The target is a bacterial DUF192 domain-containing protein.

Target sequence: MYPPAVPPTVRLVNQRTGETVAARVSVADSFWSRFRGLMFRRPLEPGEGLWIQPCSSIHMLGMRFAIDAIFLDHDGRVLKVARGVRPWLGLAAARGARSVVELPAGSAAAIQPGNRLEAVPVP

Starting minibinder sequence: QRLDAERVARELARRHGLSEEEYRFALTPFRMVQRLREELGDAYPRRFLRVLEEGDEPDPGSFAGSSLFARIMRDFLRELLR

Modelled complex:
């Protein structure tokens, strides 16, 4: 059995502040990676995340841990931060969103609507 | 009338050429929603429908925030709540 392919990984940077928001964000850009999201996975470690594109709403069915969800427009501008979205019954959306970044709960504490986030490839 | 999550997933499989593993995984959220409604009533399905509508109003088949999954779940929730 082959090991699964490693998804692309980026560093997520807040362009307004220069700060790294998360060092290792996996990009979910296939039909199946977007559909699966974080369902049934172990908790994200600090610095990890999942960038789902395209996406404008999330459910937490099959999730075992809370997350912060950052909703972005097509330019990477933050439209909404849904903080501490609960496992199972949590739901969130943002009108106009084109992608969502899911991070460990608490990781988006410094992120505000209007900030702009950039994905920097990890060497 | 109660929707059959199996029937919805078969329609997905036919439409998109899903493998058996993909088909079984695609059923999972629909089955969970049915279970939550049976256990907890309509509040969660109604919230989910509102969230889907907020996220993307409307262009069936568009990836601009309204994936095929979101459209099918929205239709499923509307039937479930009739």

No experiment stands behind these structures or binding outcomes; all are computed predictions.

Trial 1 mutates binder arginine 47 to glutamate and serine 67 to aspartate. In prediction, the variant looks like neither a better nor a worse binder than the start. Glu47 still rests against target Leu91 but cannot donate arginine's hydrogen bond to the target Leu89 backbone, suggesting that bond is dispensable. Position 67 has no lasting contact either way. The start remains the working design, which only a predicted improvement replaces.

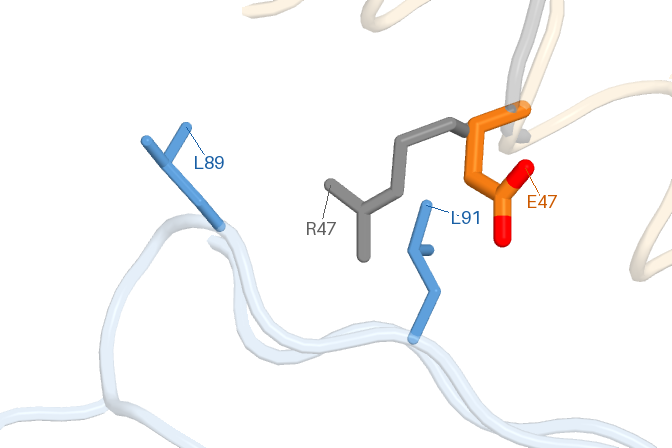
Arginine 47 to glutamate near target Leu89 and Leu91, with the old side chain gray, the new one orange and target residues blue. Here and below, any dashes link polar atoms that lie close in one sampled model; the description keeps to bonds found in a majority of the models.

In trial 2, after glutamate 54 to glutamine and glutamate 57 to phenylalanine, the binder is expected to lose affinity. Position 54 loosens its hold on target Ala93, and position 57 loses a faint contact with target Arg95. Removing negative charges near that arginine may be the cost.

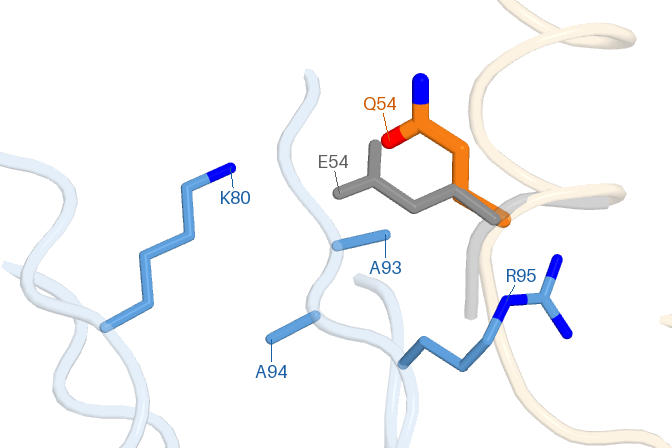
Glutamate 54 to glutamine near target Lys80, Ala93 and Arg95.

Trial 3, phenylalanine 48 to leucine with valine 51 to serine, may well bind less tightly than the working design, as modelled. Leu48 keeps target Leu91 but no longer reaches His59, while Ser51 only grazes the target's Leu91 to Ala93 strand. Both smaller side chains probably leave this surface underpacked.

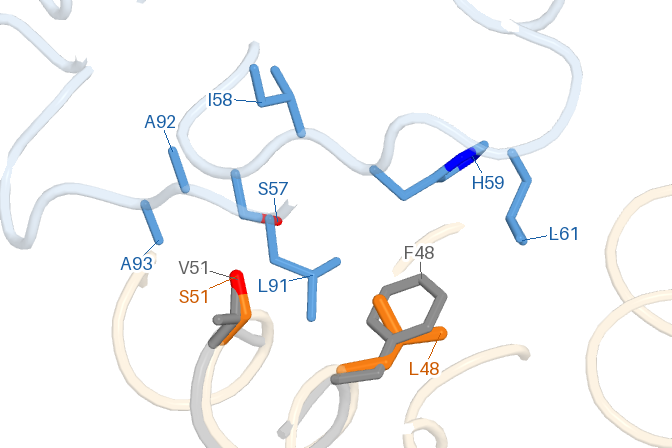
Phenylalanine 48 to leucine and valine 51 to serine near target His59, Leu91 and Ala92.

Trial 4, phenylalanine 48 to tyrosine with valine 51 to threonine, is predicted to enhance affinity. Tyr48 retains target His59 and Leu91, and Thr51 retains target Leu91 to Ala93, so each adds a hydroxyl without giving up packing. Elsewhere, binder Gly65 gains backbone hydrogen bonds to target Cys55 and Ser56, and binder Leu12 meets target Phe31. The benefit may be indirect. Both mutations enter the working design.

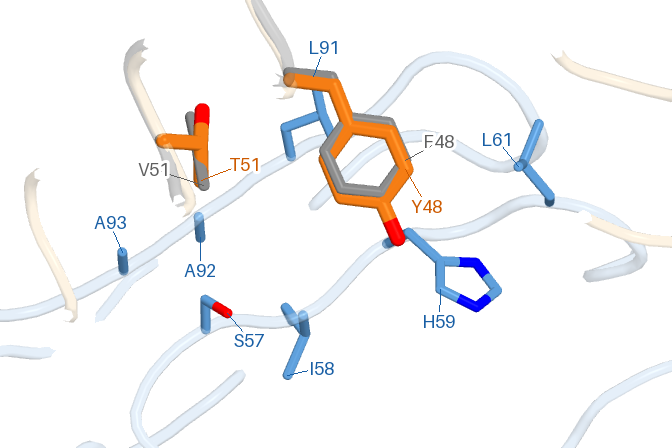
Phenylalanine 48 to tyrosine and valine 51 to threonine near target His59, Leu91 and Ala92.

In trial 5, modelling arginine 47 to tyrosine with leucine 52 to tyrosine suggests much poorer binding. Arg47 had engaged target Leu89 and Leu91, while Leu52 only brushed target Ser57. The variant cannot be placed reliably, leaving no new contacts to explain the drop.

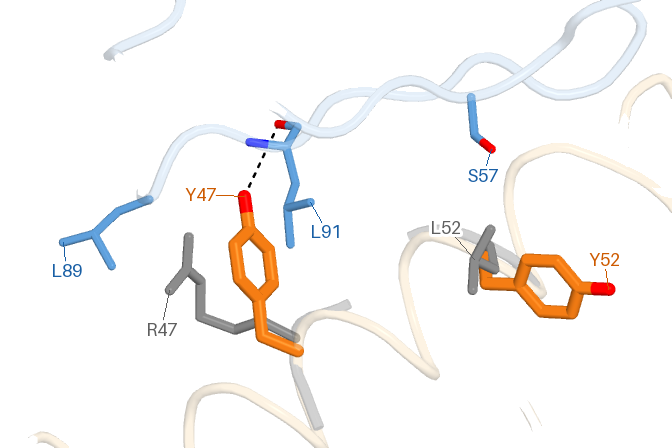
Arginine 47 to tyrosine and leucine 52 to tyrosine, with target Ser57, Leu89 and Leu91.

Trial 6 changes glutamate 57 to tyrosine and serine 66 to phenylalanine, and its computed affinity trails far behind the working design's. Position 57 loses its hydrogen bond to the target Gly96 backbone, and Phe66 settles against target Arg34 and Cys55. The binder shifts, shedding contacts with target Phe31 and Trp32, perhaps to accommodate the bulkier loop.

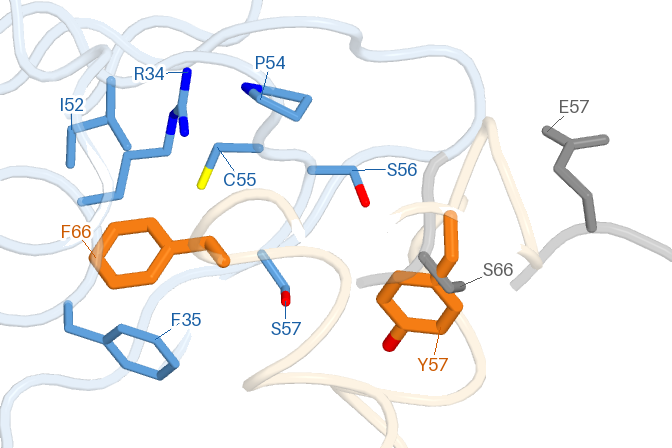
Glutamate 57 to tyrosine and serine 66 to phenylalanine near target Arg34, Cys55 and Ser56, with the old binder overlaid on the new pose.

Trial 7, leucine 18 to methionine with valine 33 to methionine, looks like a worse binder in prediction. Both methionines inherit the old contacts, Met18 against target Trp32 and Met33 skimming target Leu61. The losses lie elsewhere: binder Phe25 leaves target Trp32, and binder Gly65 loses its backbone bonds.

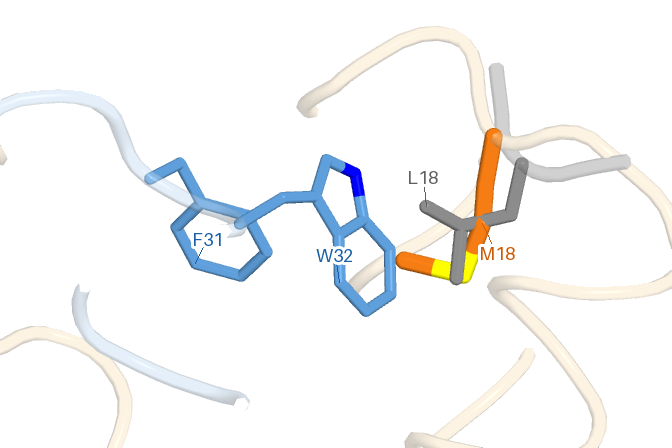
Leucine 18 to methionine near target Phe31 and Trp32.

In trial 8, after aspartate 56 to proline and glutamate 57 to lysine, a large loss in affinity is expected. No dependable bound structure emerges. Glu57 had bonded to the target Gly96 backbone. Lysine might be repelled by nearby target Arg95 and Arg98, and proline might overconstrain the binder's loop.

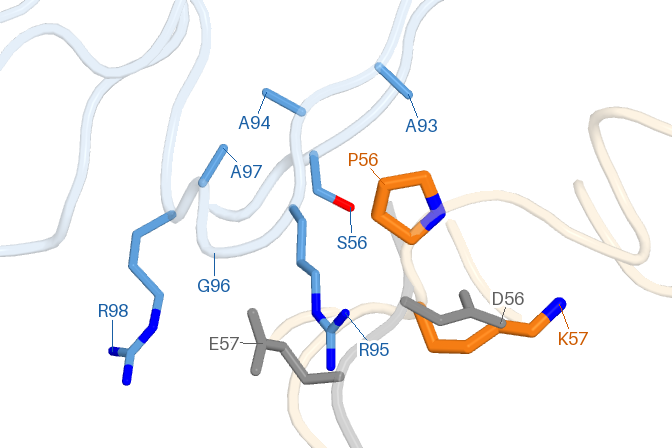
Aspartate 56 to proline and glutamate 57 to lysine, with target Arg95, Gly96 and Arg98.

Trial 9, alanine 26 to phenylalanine with leucine 52 to glutamine, may well bind less tightly, by prediction. Phe26 reaches target Phe31 as well as Phe35, while position 52 stays marginal. However, binder Leu12 loses target Phe31 and the binder's Gly65 bonds disappear, so the larger ring may displace more than it adds.

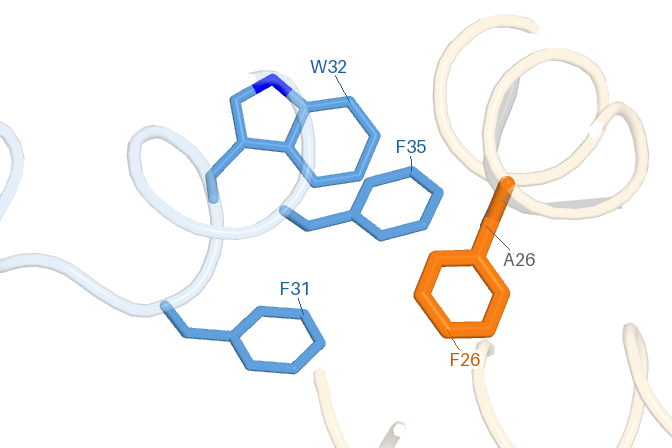
Alanine 26 to phenylalanine near target Phe31 and Phe35.

Trial 10, valine 33 to isoleucine with threonine 51 to valine, is predicted to reduce affinity. Ile33 sits more firmly on target Leu61, and Val51 covers the same strand as threonine, but the binder's Gly65 bonds go. This hints that the threonine hydroxyl helps, although trials 7 and 9 lose those bonds with it present.

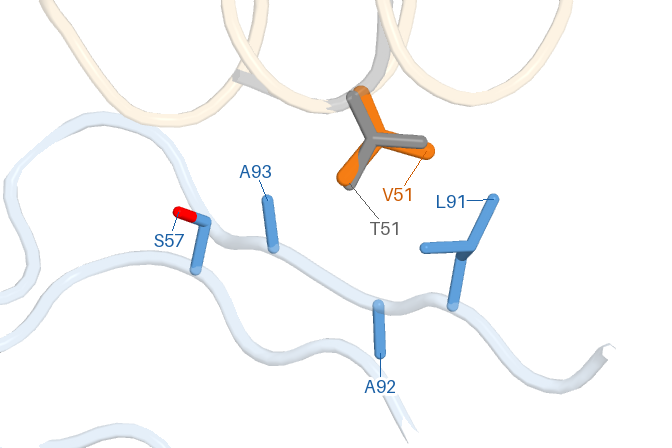
Threonine 51 to valine near target Ser57, Leu91 and Ala92.

In trial 11, modelling arginine 47 to tyrosine with glutamate 54 to leucine suggests poorer binding. Position 47 moves its hydrogen bond from the backbone of target Leu89 to that of Leu91. Leu54 keeps target Ala93 but, being uncharged, forfeits a salt bridge with target Lys80. Lost packing on target Phe31 and Trp32 may also contribute.

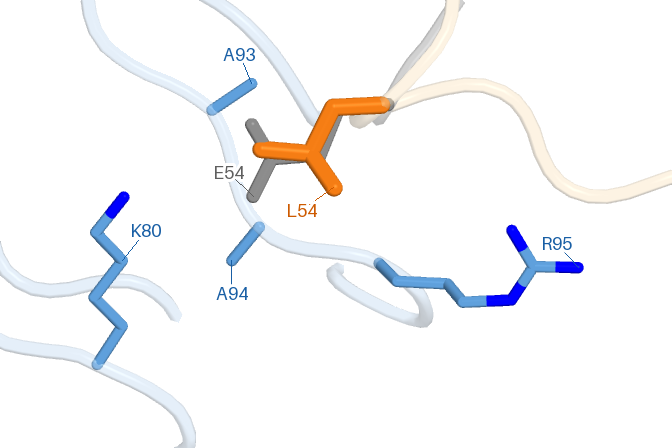
Glutamate 54 to leucine near target Lys80 and Ala93.

Trial 12 changes aspartate 56 to proline and phenylalanine 63 to methionine, and its computed affinity falls far short of the working design's. Position 63 loses its backbone hydrogen bond to target Arg98. Pro56 stays peripheral, yet binder Thr51 and Glu54 release target Leu91 and Ala93, respectively. The altered loop may be disturbing the preceding helix.

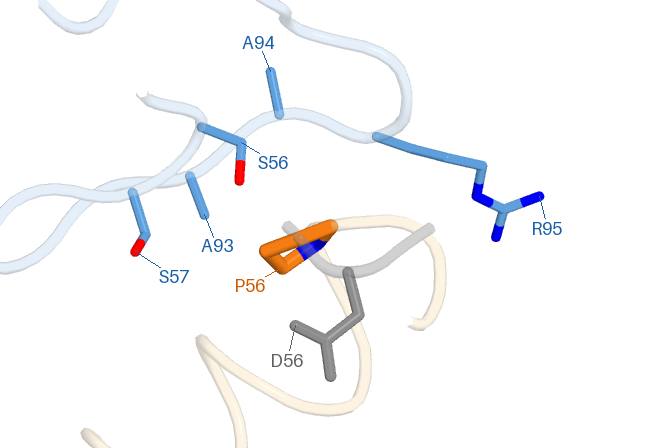
Aspartate 56 to proline near target Ser56 and Arg95.

Trial 13, tyrosine 44 to isoleucine with serine 66 to asparagine, looks like a far worse binder in prediction. Tyr44 had spanned target Leu61, Leu89 and Leu91, whereas Ser66 made only glancing contact. Isoleucine may be too short for that hydrophobic patch, but the variant's placement is too uncertain to tell.

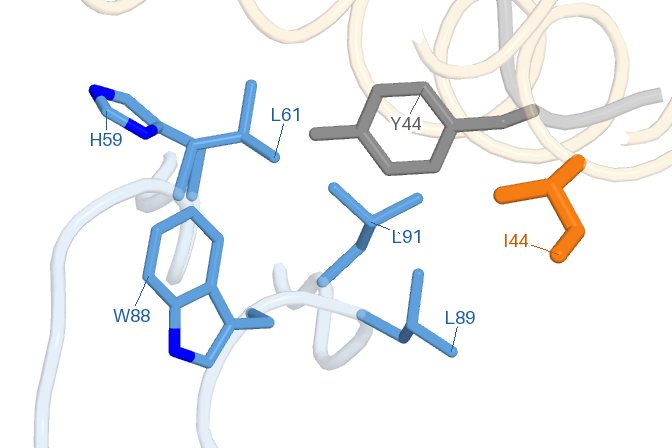
Tyrosine 44 to isoleucine, with target Leu61, Leu89 and Leu91.

In trial 14, after proline 29 to glutamate and phenylalanine 69 to glutamine, the binder is expected to gain affinity. Where Pro29 lay against target Phe35, Glu29 reaches target Met39 and hydrogen bonds to His59. Gln69 keeps target Phe35 but vacates His59. That histidine may prefer a polar partner, and removing proline may relax the binder helix. Both mutations are kept.

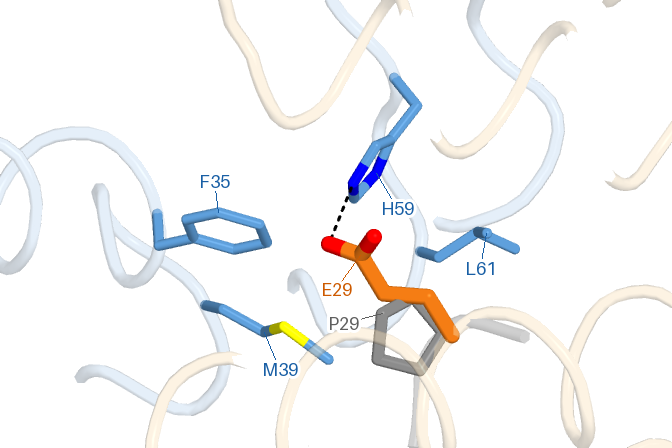
Proline 29 to glutamate near target Phe35, Met39 and His59.

Trial 15, arginine 47 to glutamate with isoleucine 72 to valine, may well bind more tightly than the working design, as modelled. Glu47 again keeps target Leu91 without the Leu89 bond. Ile72 only skimmed target Phe35, but Val72 packs against target Trp32, as binder Leu18 and Glu22 now do. Binder Glu21 gains a salt bridge with target Arg36. The neutral trial 1 hints that Val72 matters more, but its background differs. Both mutations are carried forward.

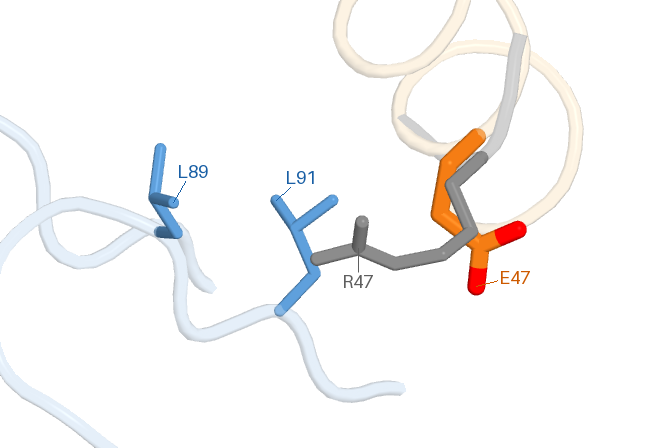
Arginine 47 to glutamate near target Leu89 and Leu91.

In trial 16, modelling tyrosine 48 to phenylalanine with glutamine 69 to arginine suggests poorer binding. Phe48 keeps the same partners, while position 69 leaves target Phe31 and Trp32 to hydrogen bond with His59. That bond apparently fails to repay lost packing on target Trp32 and the broken salt bridge to target Arg36.

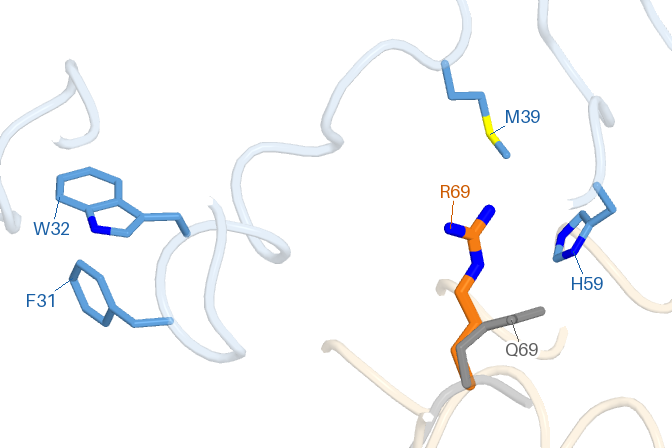
Glutamine 69 to arginine near target Phe31, Trp32 and His59.

Trial 17 changes proline 58 to aspartate and serine 67 to isoleucine, and its computed affinity trails the working design's. Asp58 abandons proline's contact with target Arg95, despite the complementary charge. Ile67 presses more closely on target Pro54 and Cys55, but the binder shifts and its Leu18, Glu22 and Phe25 leave target Trp32, probably a poor exchange.

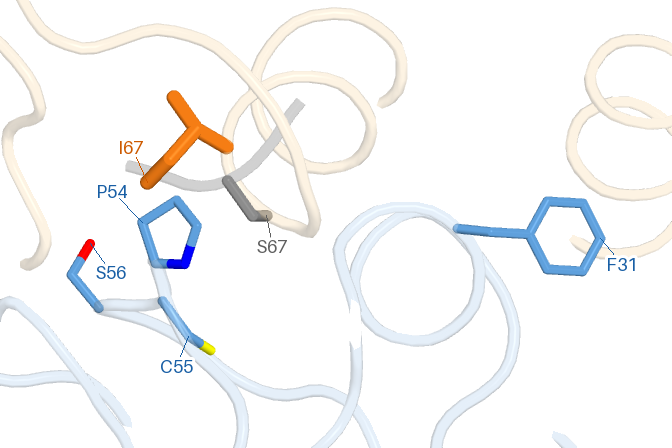
Serine 67 to isoleucine near target Pro54 and Cys55.

Trial 18, glutamate 22 to phenylalanine with tyrosine 48 to glutamine, looks like a much worse binder in prediction. Position 22 moves from target Trp32 to Phe31, and the salt bridge to target Arg36 breaks. Gln48 keeps target Leu91 but loses His59, as leucine did, suggesting that spanning both takes an aromatic ring.

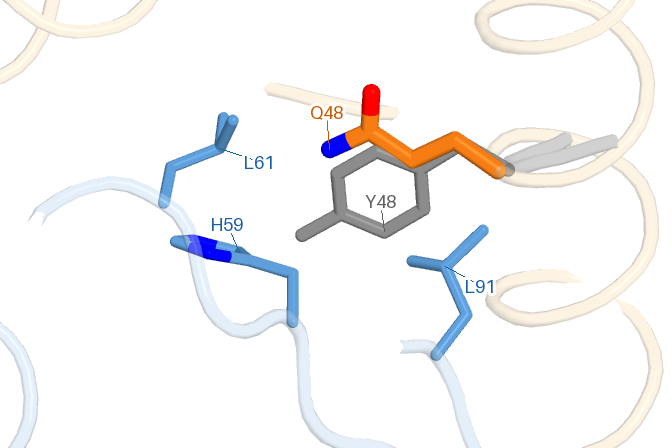
Tyrosine 48 to glutamine near target His59 and Leu91.

Trial 19, glutamate 29 to leucine with alanine 64 to serine, may well bind less tightly, as modelled. Leu29 finds target Met39 and Leu61 but cannot replace glutamate's hydrogen bonds to target Trp32 and His59. Ser64 meets target Pro54 and the binder shifts, consistent with those bonds helping to position it.

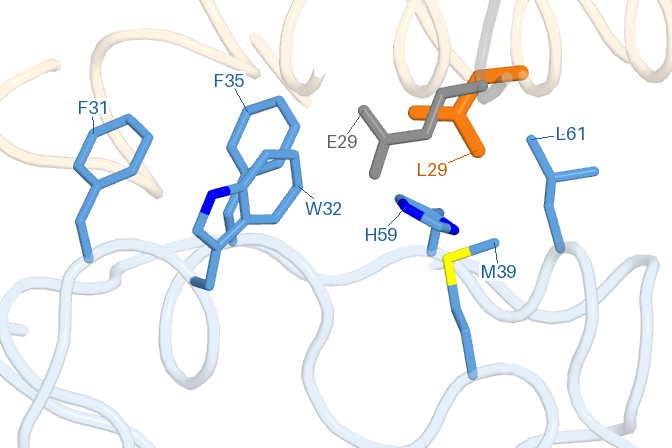
Glutamate 29 to leucine near target Trp32, Met39, His59 and Leu61.

The best design is the working design from trial 15, predicted to bind far better than the start, with a confidently modelled interface. It carries the mutations of trials 4, 14 and 15.

Final sequence: QRLDAERVARELARRHGLSEEEYRFALTEFRMVQRLREELGDAYPREYLRTLEEGDEPDPGSFAGSSLQARVMRDFLRELLR

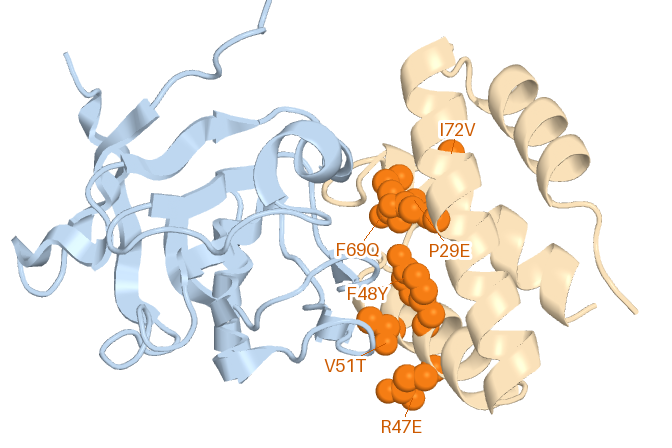
The final complex, with the target pale blue, the binder pale orange and side chains that differ from the start as orange spheres.

Because mutations come in pairs, single-position preferences are inferences. The predictions favor enclosing target Trp32 with binder Leu18, Glu22, Phe25, Ala26, Leu68, Gln69 and Val72, with a glutamate at 29 bonding to target Trp32 and His59. The target's Leu61, Leu89 and Leu91 patch suits hydrophobic binder Met32 and Leu36, aromatic rings at 44 and 48, and a compact branched residue at 51; tyrosine at 48 paired with threonine at 51 fares best. Binder glutamates at 21 and 57 complement target Arg36 and Arg98, and another at 54 lies against target Ala93.

The predictions also favor a binder loop that lets its Gly65 pair with the backbone of target Cys55 and Ser56. They disfavor variants that put proline at binder position 56, add aromatic bulk to that loop, remove its neighboring Glu54 or its own Glu57, or shrink positions 44, 48 and 51. A new contact that costs the Gly65 bonds or strips the final design's packing around target Trp32 is predicted to be a poor trade.